# Side-chain changes in a minibinder against a Sneathiella ArsR/SmtB family transcription factor

Target, an ArsR/SmtB family transcription factor from Sneathiella: MDTVHIAQTLAELGHQTRLEIFRTLVKAGPAGLSIGDIGSKLGVPASTLGFHIKGLVSVGLISQEKQGRAVICRPELAALTTVIRNLEAECCSEMAVLETEKEEA

Starting binder: SRERARREIEEKYSHIIEEFLREGFSDREVYSFREFLFEEIELMRRAGEISEEEYRIRREVVDEVVEEALRRRRERQ

A model of the two together, with the target as the first chain:
């Protein structure tokens, strides 16, 4: 995962409305929620909700599946976990190296 | 009439843009939303839901409404 994708993913979650959408989907679990349900739960106007969801889909944090007339949104926790692991891996590698040098002394 | 149809389109997009602006977005984000609206209008044209004339009117109106809304925001600041 490259720096551009990590930055884009974090930028999408850095908006209050998009973060709330993501958290709401996580709480709903693997069954997900329709776009209408998300809007109702959060009070996000229908006119802007599609824009926010499109942003989250574009970075892979949300997937969409058409079920009949409804579009069901689901969180992609692996995508978020991968971003976090990439950031942690750099920091933890530096800390692990320092800890190993300390213990060997 | 054509004038009535254009006025209805203007009212629709003015309302949409005003709702968007209430969320406290930056100018850059408002322009991103404009592009999102352009994509929706294009999809309507490809699906045959609007005429080529209505396609052009909707794009013109979206541009006008966005620029007017941003101009008003800057003048209040």
């Amino acid at each position: 995962m490259d720096t551009v994708h990590i930055a884009q993913t974090l930028a999408e979650l850095g908006h209050q409305t998009r973060l709330e959408i993501f958290r709401t989907l996580v709480k709903a679990g693997p069954a997900g929620l329709s776009i209408g349900d998300i809007g109702s739960k959060l009070g996000v106007p229908a006119s802007t909700l599609g824009f926010h969801i499109k942003g989250l889909v574009s970075v892979g944090l949300i997937s969409q599946e058409k079920q009949g007339r409804a579009v069901i949104c689901r969180p992609e926790l692996a995508a978020l976990t991968t971003v976090i692991r990439n950031l942690e891996a750099e920091c933890c590698s530096e800390m692990a190296v320092l800890e190993t040098e300390k213990e060997e002394a | 009439s054509r004038e009535r149809a254009r006025r209805e389109i203007e009212e629709k997009y003015s309302h949409i843009i005003e709702e968007f602006l209430r969320e406290g977005f930056s100018d850059r984000e408002v322009y991103s939303f404009r592009e999102f609206l352009f994509e929706e209008i294009e999809l309507m044209r490809r699906a045959g839901e609007i005429s080529e004339e209505e396609y052009r009117i909707r794009r013109e109106v979206v541009d006008e409404v966005v620029e007017e809304a941003l101009r008003r925001r800057r003048e209040r600041q």

All structures and binding outcomes were predicted computationally, and none was measured experimentally.

## 1. E29W

Following E29W, predicted binding to the target was reduced, and the complex could not be modelled reliably. Glu29, in the binder's second helix, had only grazed target His15, Arg18 and Phe51, so lost contacts did not explain the decline. The starting design remained the current lead.

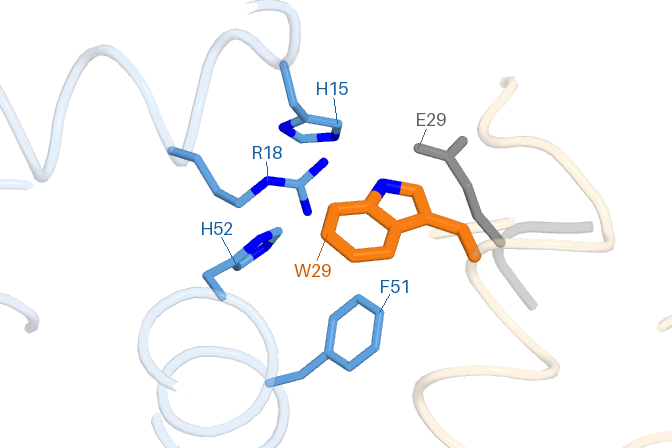
E29W overlaid on the earlier pose near target His15, Arg18, Phe51 and His52, with the old side chain gray, the new one orange and target residues blue. Here and below, any dashes link polar atoms that lie close in one sampled model; a bond that most other predictions lack is treated as absent in the text.

## 2. F25N

For predicted binding, F25N was highly beneficial. The binder's loop residue Phe25 had rested against target His15 and His52. Asn25 instead hydrogen-bonded to that His15, and binder Glu29 gained a salt bridge to target Arg18. A small amide probably suited these polar neighbors better than a phenyl ring. This design became the current lead.

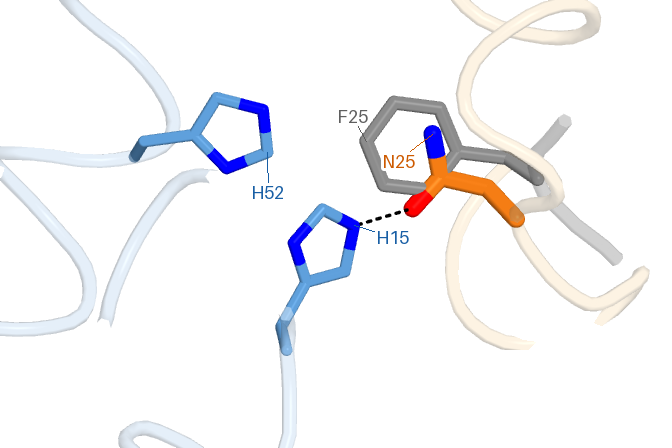
F25N beside target His15 and His52.

## 3. F20T

When introduced into the current lead, F20T severely impaired predicted binding and left the binder's placement uncertain. Phe20, in the first helix, had lain against target Thr48 and Phe51. Threonine was probably too short and polar to cover that patch in this pose.

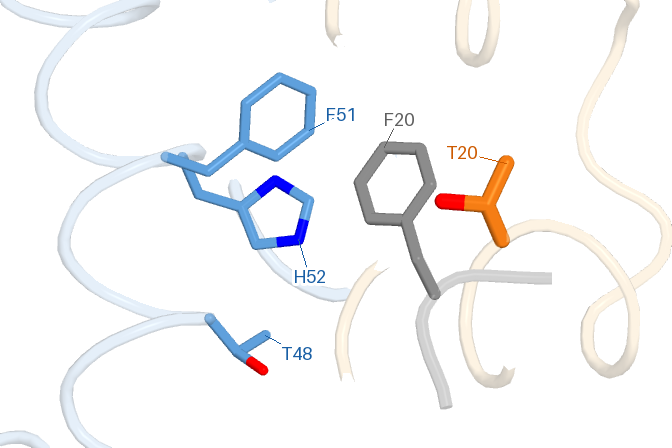
F20T near target Thr48, Phe51 and His52.

## 4. N25D, F33N and F36A

The combination of N25D, F33N and F36A was a clear loser, with far weaker predicted binding and no dependable pose. Binder Asn25 had hydrogen-bonded to target His15, while Phe33 and Phe36 in the second helix had flanked target Phe51. Removing both rings plausibly stripped away nonpolar contact, although the new loop charge may also have contributed.

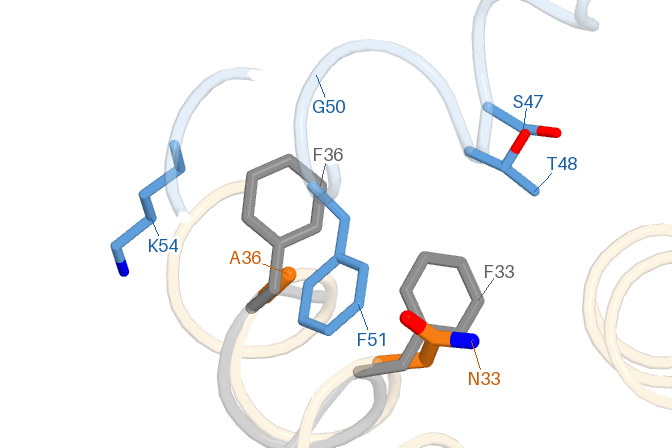
F36A and F33N overlaid on the earlier pose near target Ser47, Thr48, Gly50, Phe51 and Lys54.

## 5. E19Y, F33K and E39D

Relative to the current lead, E19Y, F33K and E39D together were predicted to be highly detrimental. Binder Glu19 had hydrogen-bonded to target Ser47, Phe33 had touched Ser47, Thr48 and Phe51, and Glu39 had paired with Lys54. No reliable complex emerged. Lysine may have been ill suited beside an aromatic ring, and aspartate may have fallen short of Lys54.

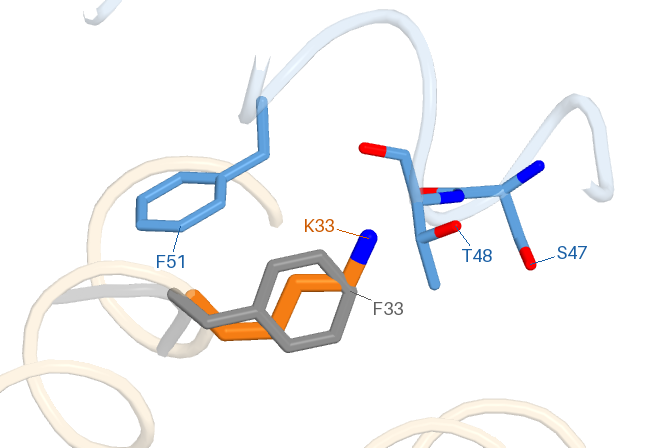
F33K overlaid on the earlier pose near target Ser47, Thr48 and Phe51.

## 6. E23Q, E29W and F33V

Following E23Q, E29W and F33V, predicted binding was sharply reduced and the pose was unresolved. Glu23, in the binder's loop, had hydrogen-bonded to target Thr48 and His52. The design neutralized that residue, removed the acid paired with target Arg18 and shrank the side chain at 33. These effects could not be separated.

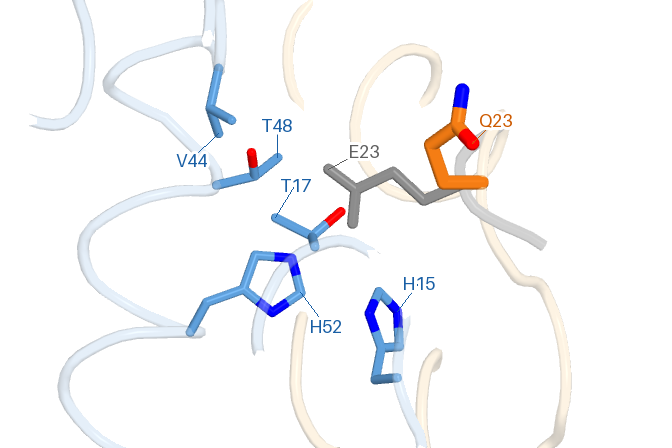
E23Q overlaid on the earlier pose near target His15, Thr17, Thr48 and His52.

## 7. F20M, F33L and F36V

For predicted binding, the combination of F20M, F33L and F36V was very harmful, yielding no trustworthy pose. Each of these binder phenylalanines had contacted target Phe51. The replacements were all hydrophobic, which suggested that size and shape mattered as well as nonpolar character.

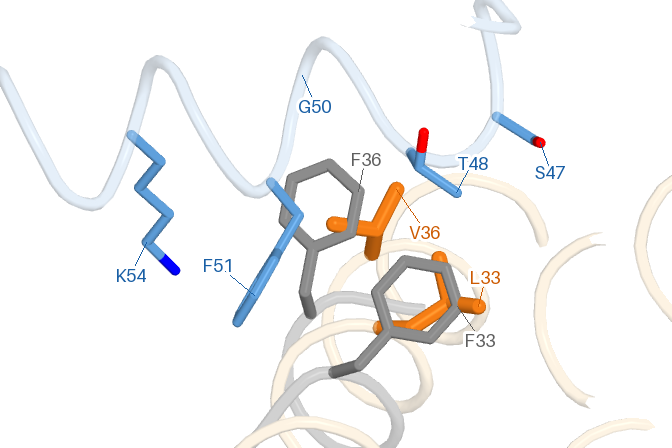
F36V and F33L overlaid on the earlier pose near target Thr48, Gly50, Phe51 and Lys54.

## 8. I16A, E23N and S32G

When introduced together, I16A, E23N and S32G greatly impaired predicted binding, and the binder could not be placed with confidence. Its Ile16 had touched target Ser47, Glu23 had bonded to Thr48 and His52, and Ser32 had met Phe51. The shorter replacements may have lost reach, and glycine may have loosened the second helix.

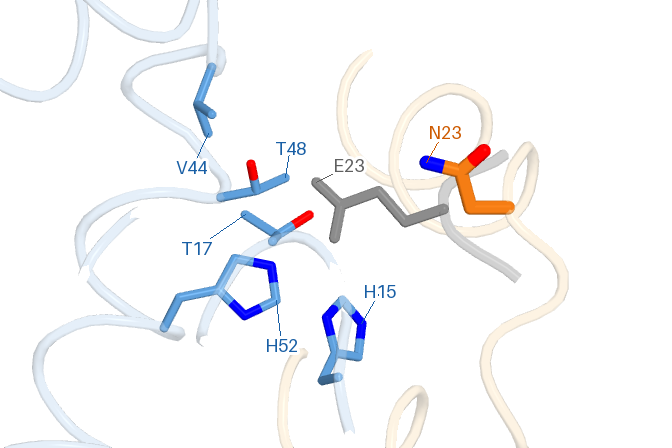
E23N overlaid on the earlier pose near target His15, Thr17, Thr48 and His52.

## 9. E19K, F33R and F36Q

The design carrying E19K, F33R and F36Q lost heavily in predicted binding and had no well-defined pose. It reversed the charge of binder Glu19, formerly against target Pro45 and Ser47, and put polar groups in place of the rings at 33 and 36. Covering target Phe51 with such groups would probably have been costly.

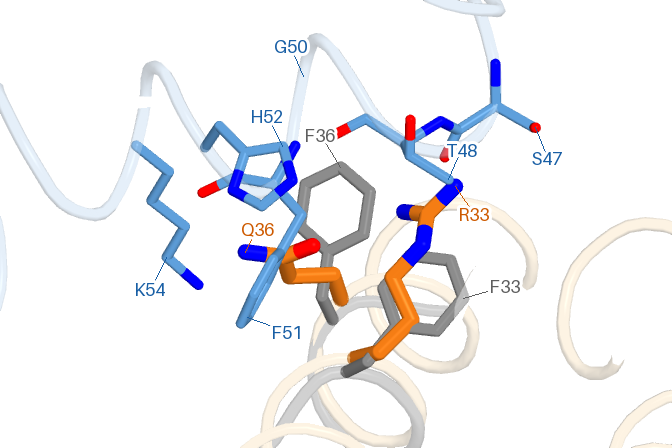
F36Q and F33R overlaid on the earlier pose near target Thr48, Gly50, Phe51 and Lys54.

## 10. F20W

Relative to the current lead, F20W was likely to be highly detrimental to predicted binding, and its docking was uncertain. Tryptophan kept binder position 20 aromatic, but its larger ring system may not have fitted where phenylalanine had met target Thr48 and Phe51.

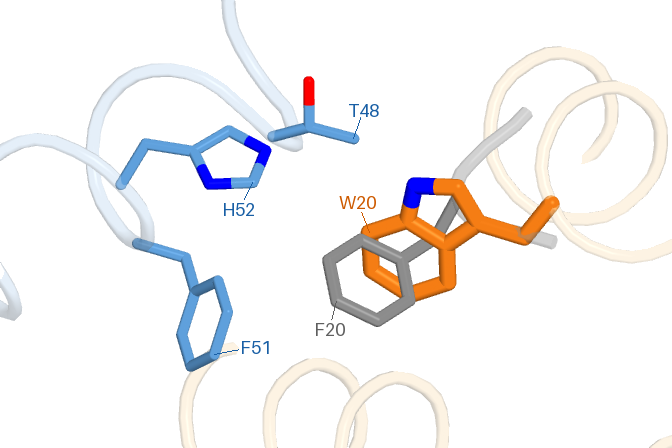
F20W near target Thr48, Phe51 and His52.

## 11. F20I, E23M and E39Y

Following F20I, E23M and E39Y, predicted binding fell steeply, with no credible pose. Methionine could not reproduce binder Glu23's hydrogen bonds to target Thr48 and His52, nor tyrosine Glu39's salt bridge to Lys54. These losses may have compounded a poorer fit of branched Ile20 against target Phe51.

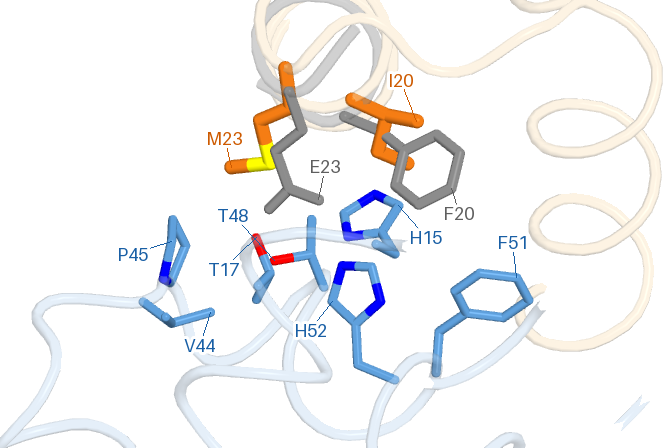
E23M and F20I overlaid on the earlier pose near target His15, Thr48, Phe51 and His52.

## 12. E29L

For predicted binding, E29L was very harmful and left the complex poorly defined. Leucine could not maintain binder Glu29's salt bridge to target Arg18 and apparently offered nothing in return. The F25N design remained the current lead.

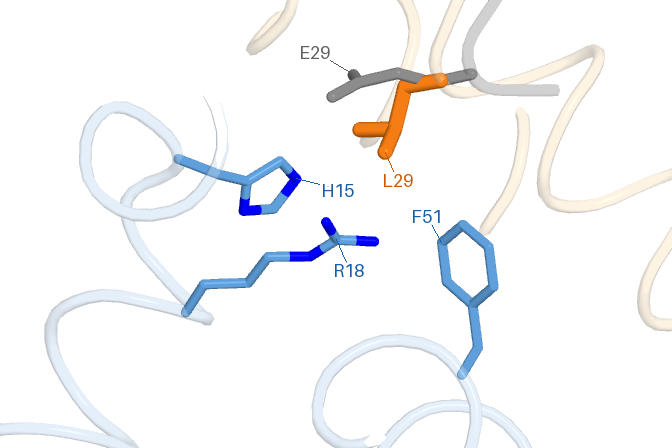
E29L near target His15, Arg18 and Phe51.

## 13. I16L, F20L and E29W

When introduced together, I16L, F20L and E29W greatly improved predicted binding, and this design became the current lead. The binder shifted on the target. Whereas Ile16 had touched target Ser47, Leu16 lay against Thr48 and Phe51 and formed a backbone hydrogen bond with Thr48. Leu20 kept no persistent target contact. Trp29 exchanged the salt bridge for packing against target Glu12, His15 and Arg18, a surface that may have suited its broad ring.

Binder Lys12 and Tyr13 also reached target Ser47, with Lys12 forming a backbone hydrogen bond. The Glu23 bond to target His52, the Asn25 bond to target His15 and the Phe33 contact with target Thr48 were lost. No single change could be credited. Because E29W alone had set back the starting design, any benefit from it probably depended on the other changes and the new pose.

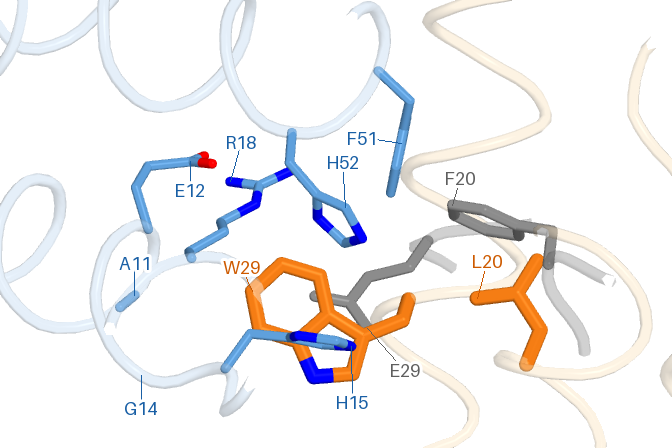
E29W and F20L near target Glu12, His15, Arg18, Phe51 and His52.

## 14. F36W

F36W lost to the current lead, with weaker predicted binding. Binder Trp36 touched the same target residues as Phe36, namely Gly50, Phe51 and Lys54. The contacts therefore did not explain the result, although the extra bulk may have fitted less well.

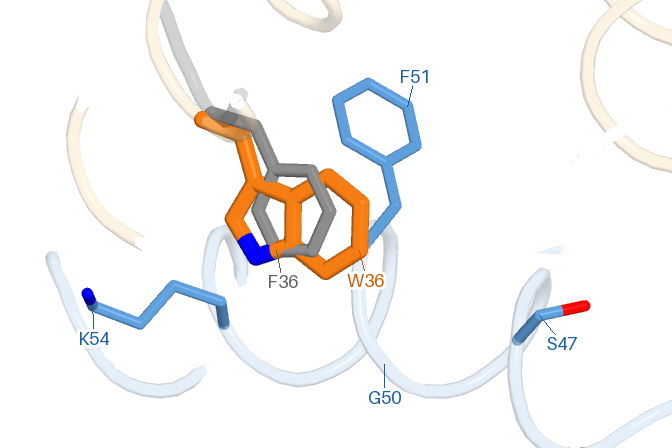
F36W beside target Ser47, Gly50, Phe51 and Lys54.

## 15. Y13L, F33A and E39H

Relative to the current lead, Y13L, F33A and E39H together were predicted to be strongly detrimental, and no reliable pose was found. The binder gave up the Tyr13 ring at target Ser47, the Phe33 ring at Phe51 and the Glu39 charge at Lys54. Any of these losses could have contributed.

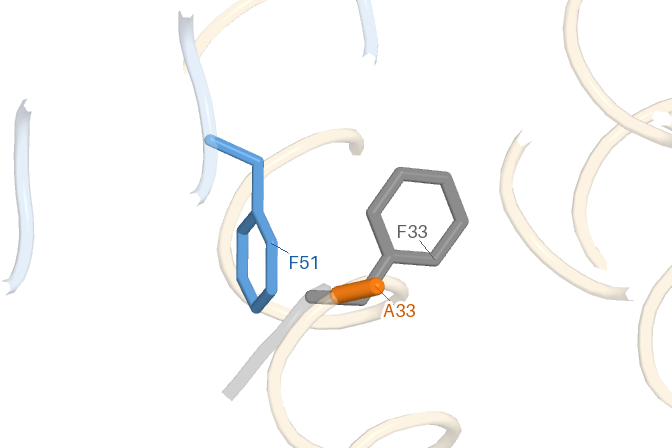
F33A beside target Phe51.

## 16. H15Y, L16D and E19H

Following H15Y, L16D and E19H, predicted binding was greatly reduced and the pose became uncertain. In the first helix, binder His15 had hydrogen-bonded to target Thr48, and Glu19 to target Thr17 and His52. The design altered both polar groups and put a charge where Leu16 had covered target Phe51, probably a poor setting for aspartate.

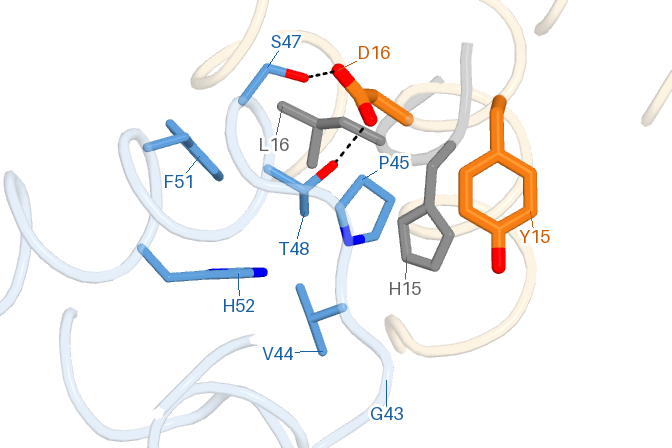
L16D and H15Y near target Pro45, Ser47, Thr48 and Phe51.

## What the predictions favored

Design 13 was the best overall. It carried I16L, F20L, F25N and E29W, and its predicted binding far exceeded that of the starting design.

Final binder: SRERARREIEEKYSHLIEELLREGNSDRWVYSFREFLFEEIELMRRAGEISEEEYRIRREVVDEVVEEALRRRRERQ

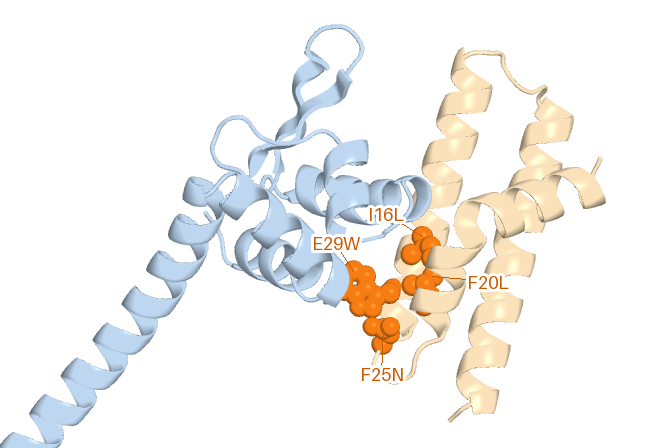
The final complex, with the target pale blue, the binder pale orange and side chains differing from the start as orange spheres.

The predictions favored nonpolar cover for target Phe51, supplied by binder Leu16, Phe33 and Phe36, with Ser32 alongside. Polar contacts surrounded this center: binder Lys12 bonded to target Ser47, His15 to Thr48, and Glu19 to Thr17 and His52, while Tyr13 rested on Ser47. At the edges, binder Trp29 covered target Glu12, His15 and Arg18, Arg28 paired with Glu12, and Glu39 and Glu40 paired with Lys54. Asparagine was preferred to phenylalanine at binder position 25, at least in the earlier pose.

The predictions disfavored tryptophan at binder position 36 and, in the earlier pose, threonine or tryptophan at 20 and leucine at 29. Designs that replaced Phe33, Glu19 or Glu39 all fared much worse, although those changes were only tested alongside others. Leu20 and Trp29 were favored only as a set with Leu16, in a binder already carrying Asn25.